Student: The target is small ribosomal subunit protein bS16 from Yersinia pseudotuberculosis serotype I.

Target sequence: MVTIRLARGGAKKRPFYQVVVTDSRNARDGRFIERVGFFNPIASGQAEALRLDLDRIEHWIGLGATVSDRVSVLIKDAKKAA

Starting minibinder: EPVFPAVVFIDKDGNANAWVLYEASVDEIKKELNLKIGNEIKFLFEDKEYTIRLKSYEIMPDEDDDDDFYLIRISGILVQ

Backbone model:
């Protein structure tokens, strides 16, 4: 099952979230099909704390990918701000 | 008074959502962020301060890691 979800990346001292398309059977190994954004709420002083590639996200949804609850709400928040 | 790093979304009507990443217990999060309906909380996003009057919040544990930290979604009204 292909899912769009948040995956924590980075180092222990500098964690952040990536928005990734994964196969749920392989997600544990850190493998993913495509990175479609990133999300770093603790990135102060940086210009880029959020990026969502909505075109790629909609592409995968159109192919039958599911979206995690967290990513669904994040997309909703981002679209309302646009 | 504290200011918390966050990602802040604001719609055209002044409705706001702030997303905060916090490595603490739930009780510490509620206390440190002063998560009480009607309170005003200050966030730092892209070197700008945002004051949001709290209407609701959701504390979300990390789904796929062993680390004990939380993603918090704060919903409210932009004050200034």

Tutor: All structures and outcomes here are computed predictions, untested by experiment.

Student: Binder M60 rests against target R70. Would M60Y tighten or loosen the grip?

Tutor: Neither, the predictions suggest. Tyrosine meets the same arginine, apparently adding little over methionine. The starting sequence remains the working design.

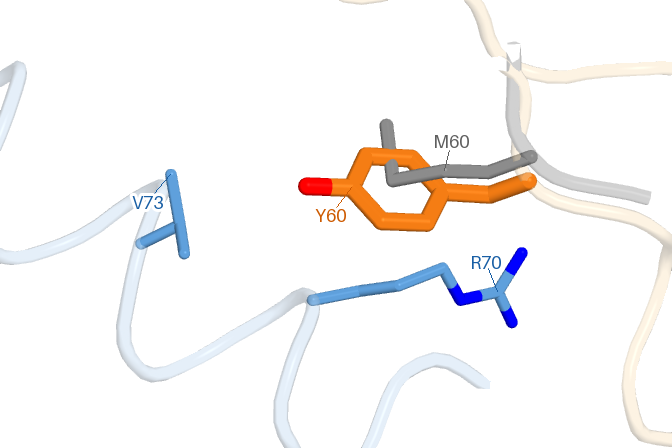
M60Y beside target R70 and V73, with the old side chain gray, the new one orange and target residues blue. Only one of the repeated predictions is pictured each time, with dashes for its possible hydrogen bonds; the discussion ignores those that don't recur across predictions.

Student: Binder loop residues F4 and E46 have no steady target contact, and D47 grazes target G45. Up, down or flat: binding after F4Y/E46K/D47G?

Tutor: Flat, as modelled. K46 only brushes target G45 and A47, while Y4 and G47 make no lasting contact, so they probably contribute little. We keep the working design.

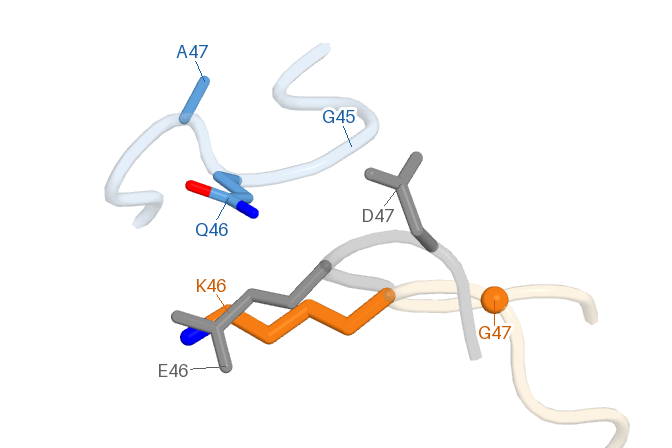
E46K and D47G near target G45, Q46 and A47.

Student: Binder P5 touches target I42, V7 sits against target F39, P41 and L50, and I10 skims target A81. True or false: P5L/V7F/I10V weakens binding.

Tutor: True, predicted binding is far weaker, and the variant is dropped. No reliable bound arrangement emerges. Phenylalanine may crowd the space valine fills, but the mutations cannot be judged separately.

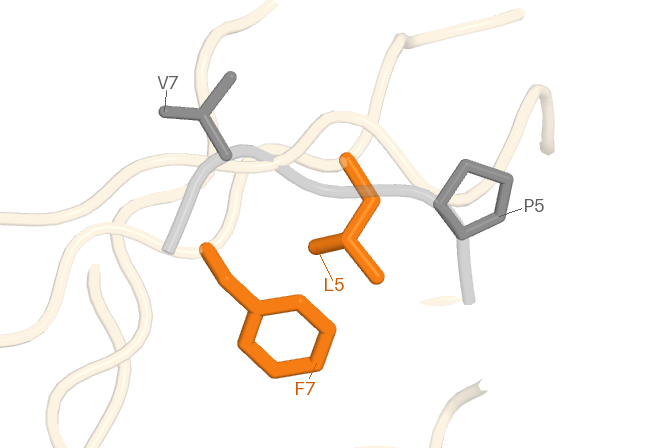
V7F and P5L, with the old binder laid onto the new pose and no target residue close enough to draw.

Student: Binder D11 lies against target K80, and F69 against target R8. What is the expected effect of D11V/F69L?

Tutor: It is expected to diminish binding greatly, so we leave it. The binder's placement becomes uncertain. Losing a negative charge near lysine, or an aromatic face against arginine, could be responsible.

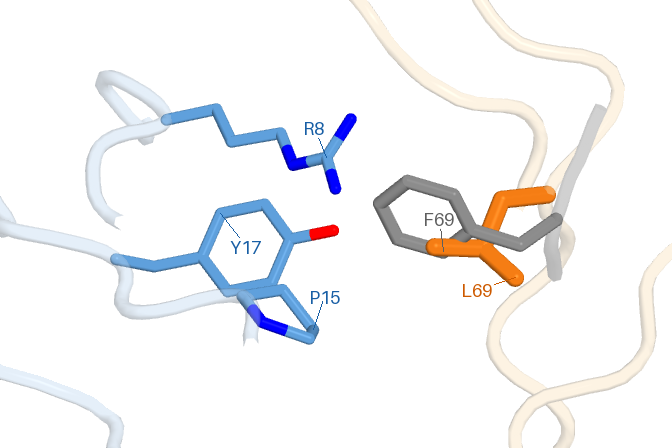
F69L with target R8, P15 and Y17.

Student: Neither E46 nor T51, on the binder's fourth strand, steadily touches the target. How does binding shift, if at all, with E46K/T51I?

Tutor: It hardly shifts in the prediction. K46 just reaches target G45 and I51 has no steady partner, which may explain the indifference. The working design stands.

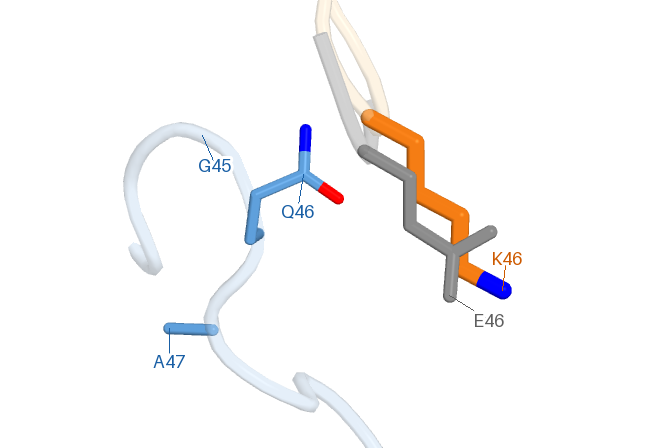
E46K alongside target G45, Q46 and A47.

Student: V7, on the binder's first strand, contacts target F39, P41 and L50, while E46 has no firm partner. Would V7T/E46K tighten or loosen the grip?

Tutor: Tighten it slightly, by prediction, and this becomes the working design. T7 nestles against target F39, P41 and A49 and hydrogen-bonds to the backbone of N40 and P41. K46 forms a backbone hydrogen bond with target Q46. Threonine plausibly helps by adding a hydroxyl at valine's size. Earlier variants containing E46K are neutral, which points toward T7 without isolating it.

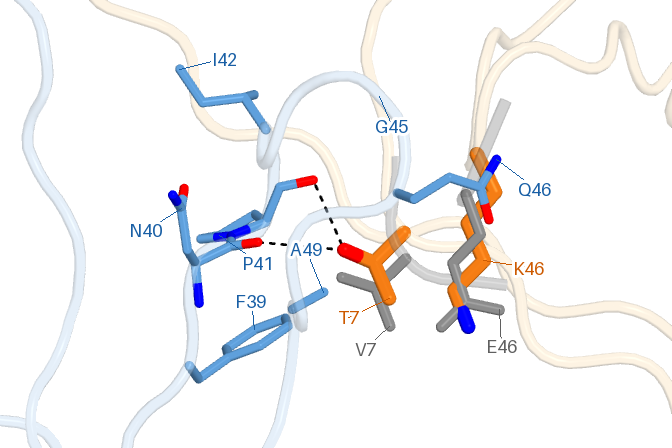
V7T and E46K among target F39, N40, P41, I42 and Q46.

Student: L33, in the binder's helix, makes no steady target contact. Is binding up, down or flat after L33F?

Tutor: Up, as computed, so F33 joins the working design. It has no steady target contact either, though binder E63 regains salt bridges to target R5 and R70, and binder D62 settles against target R8. Better packing within the binder might position that loop, but direct contacts don't explain the gain.

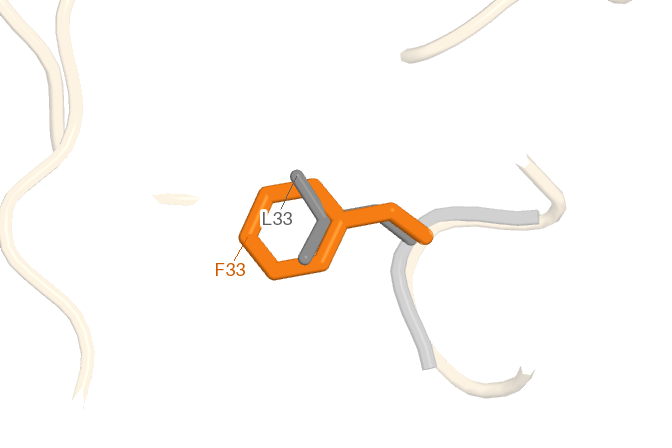
L33F, with no target residue near enough to draw.

Student: L21, on the binder's second strand, touches target P15, Y17 and P41. True or false: L21N makes a weaker binder.

Tutor: True, it is predicted to be weaker, and the working design is unchanged. Asparagine keeps those neighbours and hydrogen-bonds to target Y17, while binder W19 loses packing against target D77. In this setting, the new bond may not repay the cost of taking a polar group out of water.

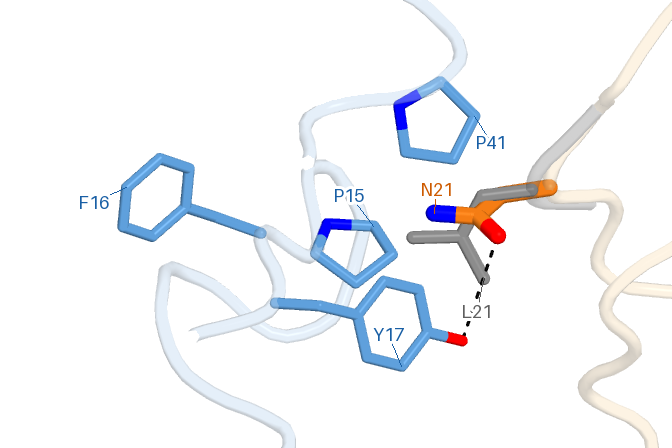
L21N with target P15, F16, Y17 and P41.

Student: Binder T7 contacts target F39, P41 and A49, V20 grazes target P41 and I42, and E63 pairs with target R5 and R70. What should we expect from T7V/V20A/E63D?

Tutor: Greatly diminished binding is expected, so it is set aside. V7 lacks threonine's hydrogen bonds, A20 only skims target P41, and the shorter D63 reaches target R70 but not R5. Weakening two separate anchors probably adds up, though each mutation's share is unknown.

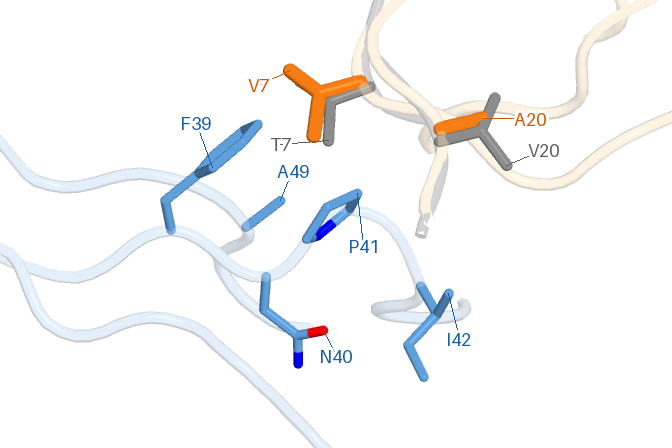
T7V and V20A near target F39, N40, P41, I42 and A49.

Student: Binder T7 hydrogen-bonds to target P41, E49 has no steady partner, and F69 leans on target R8 and P15. How does binding shift with T7V/E49T/F69L?

Tutor: It shifts downward in the prediction, and none of these is kept. V7 still fits against the target but without the hydrogen bonds, T49 remains unengaged, and L69 keeps both neighbours. The missing hydroxyl or aromatic ring may account for the decline.

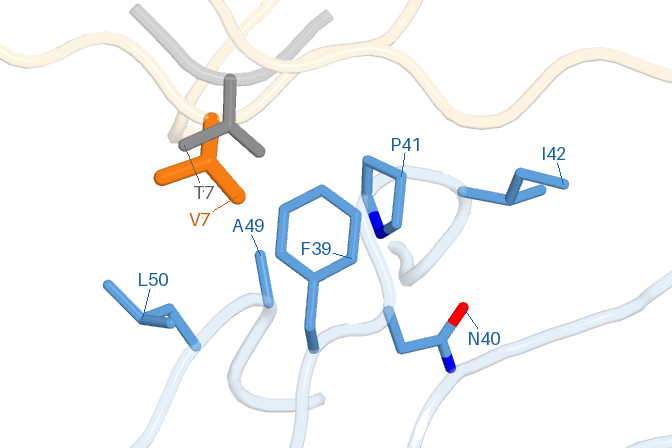
T7V among target F39, P41, A49 and L50.

Student: Binder M60 touches target R70, and F69, on the fifth strand, covers target R8 and P15. Would M60V/F69D tighten or loosen the grip?

Tutor: Loosen it severely, as modelled, so the working design stays. V60 still meets target R70, but D69 scarcely reaches target R8 and Y17. I infer that position 69 needs a broad packing surface more than an opposite charge, although M60V may contribute.

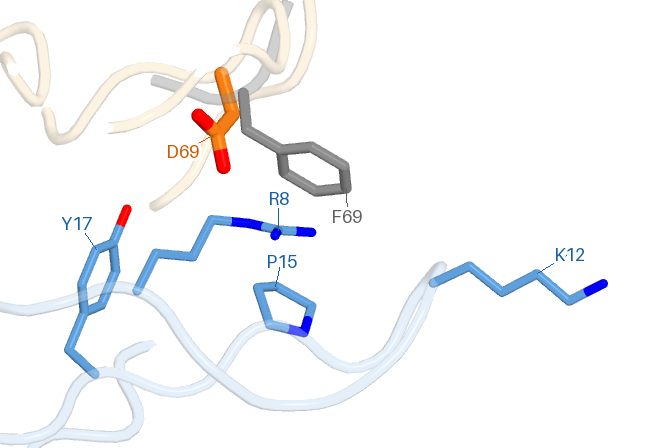
F69D with target R8, K12, P15 and Y17.

Student: In the binder's acidic loop, E63 forms salt bridges with target R5 and R70, and D64 with R5. Up, down or flat after E63Y/D64Q?

Tutor: Down, the prediction says, so both acids stay. Y63 finds no steady partner, while Q64 lies against target A7 and R8 and hydrogen-bonds to the R8 backbone. Those neutral contacts seem a poor exchange for the charge pairs.

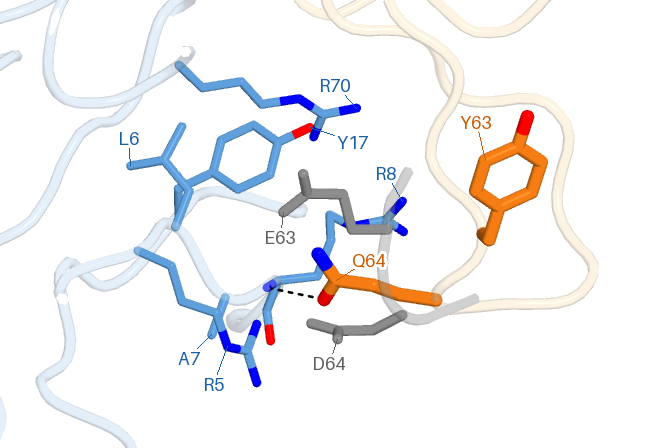
E63Y and D64Q near target R5, A7, R8 and R70.

Student: Binder L21 contacts target P15, Y17 and P41, T51 has no steady contact, and D65 forms a salt bridge with target R8. True or false: L21N/T51I/D65E weakens binding.

Tutor: False, predicted binding is stronger, and this becomes the working design. N21 touches target Y17 and P41, I51 stays unengaged, and E65 rests against target R8 without the salt bridge. Since L21N alone hurts, T51I, D65E or both apparently outweigh or alter its effect. Isoleucine suits strands and glutamate reaches farther, but the contacts offer no clear explanation.

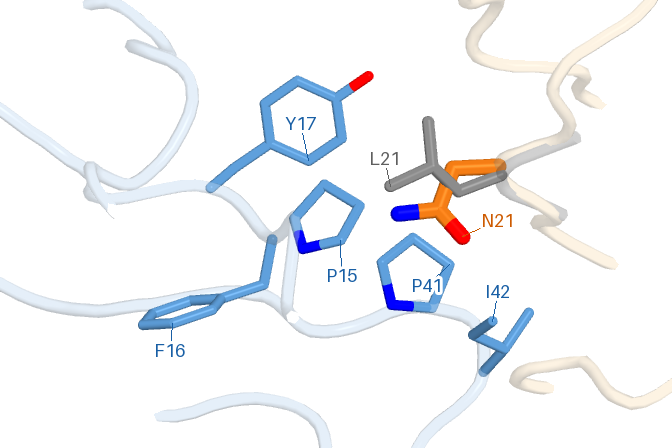
L21N beside target P15, F16, Y17, P41 and I42.

Student: Binder D64 pairs with target R5. What is the expected effect of D64W?

Tutor: It is expected to diminish binding sharply, so D64 stays. Tryptophan lies against target R5 but cannot form the salt bridge, and binder E63 loses its hold on target R70. Lost charge and added bulk probably unsettle the loop together.

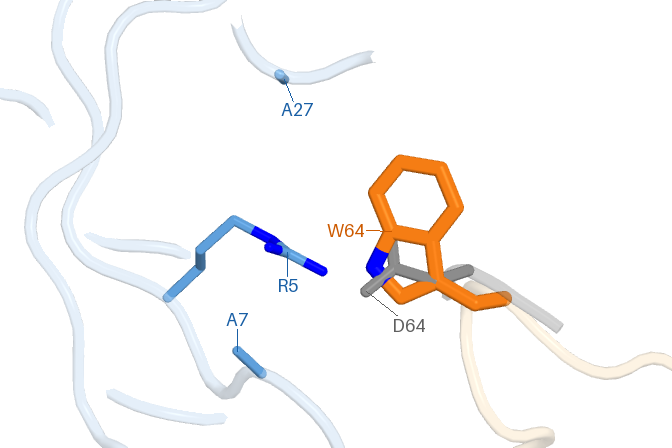
D64W with target R5, A7 and A27.

Student: Which design is best overall?

Tutor: The working design carrying V7T/L21N/L33F/E46K/T51I/D65E. It is predicted to bind far better than the start, with a confidently modelled interface.

Final sequence: EPVFPATVFIDKDGNANAWVNYEASVDEIKKEFNLKIGNEIKFLFKDKEYIIRLKSYEIMPDEDEDDDFYLIRISGILVQ

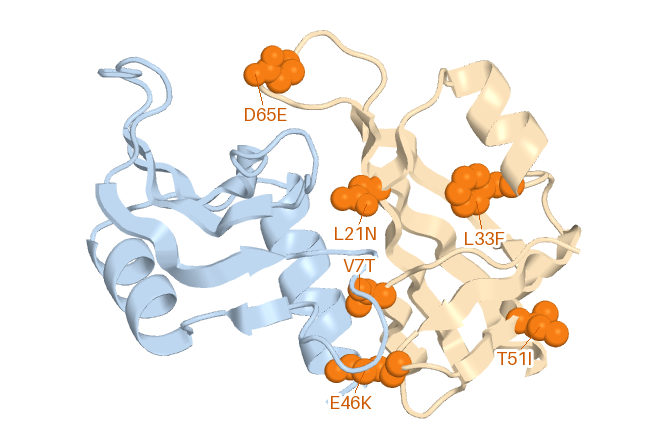
The whole final complex, with the target pale blue, the binder pale orange and side chains that differ from the start as orange spheres.

Student: What does this target want from a binder?

Tutor: The predictions favor nonpolar packing alongside an acidic loop. Binder F9 and W19 lay aromatic rings over a patch including target F39, L50, V73 and L74, while binder N17, W19 and R73 make polar contacts with target D77. No variant tests those positions. At binder position 7, the predictions lean toward threonine, which is small and can hydrogen-bond to the backbone at target P41.

The target's R5, R8 and R70 are met by acids at binder positions 62, 63, 64 and 67, with F69 offering a flat face to R8. Binder F33 is favored despite making no steady target contact, and N21 only together with I51 and E65.

Student: And what should a binder avoid?

Tutor: The predictions most directly disfavor D64W, and L21N on its own. With less certainty, because these mutations come in groups, they discourage bulk at binder position 7, removing the charge of D11, shortening or neutralizing E63, and giving up the aromatic ring of F69.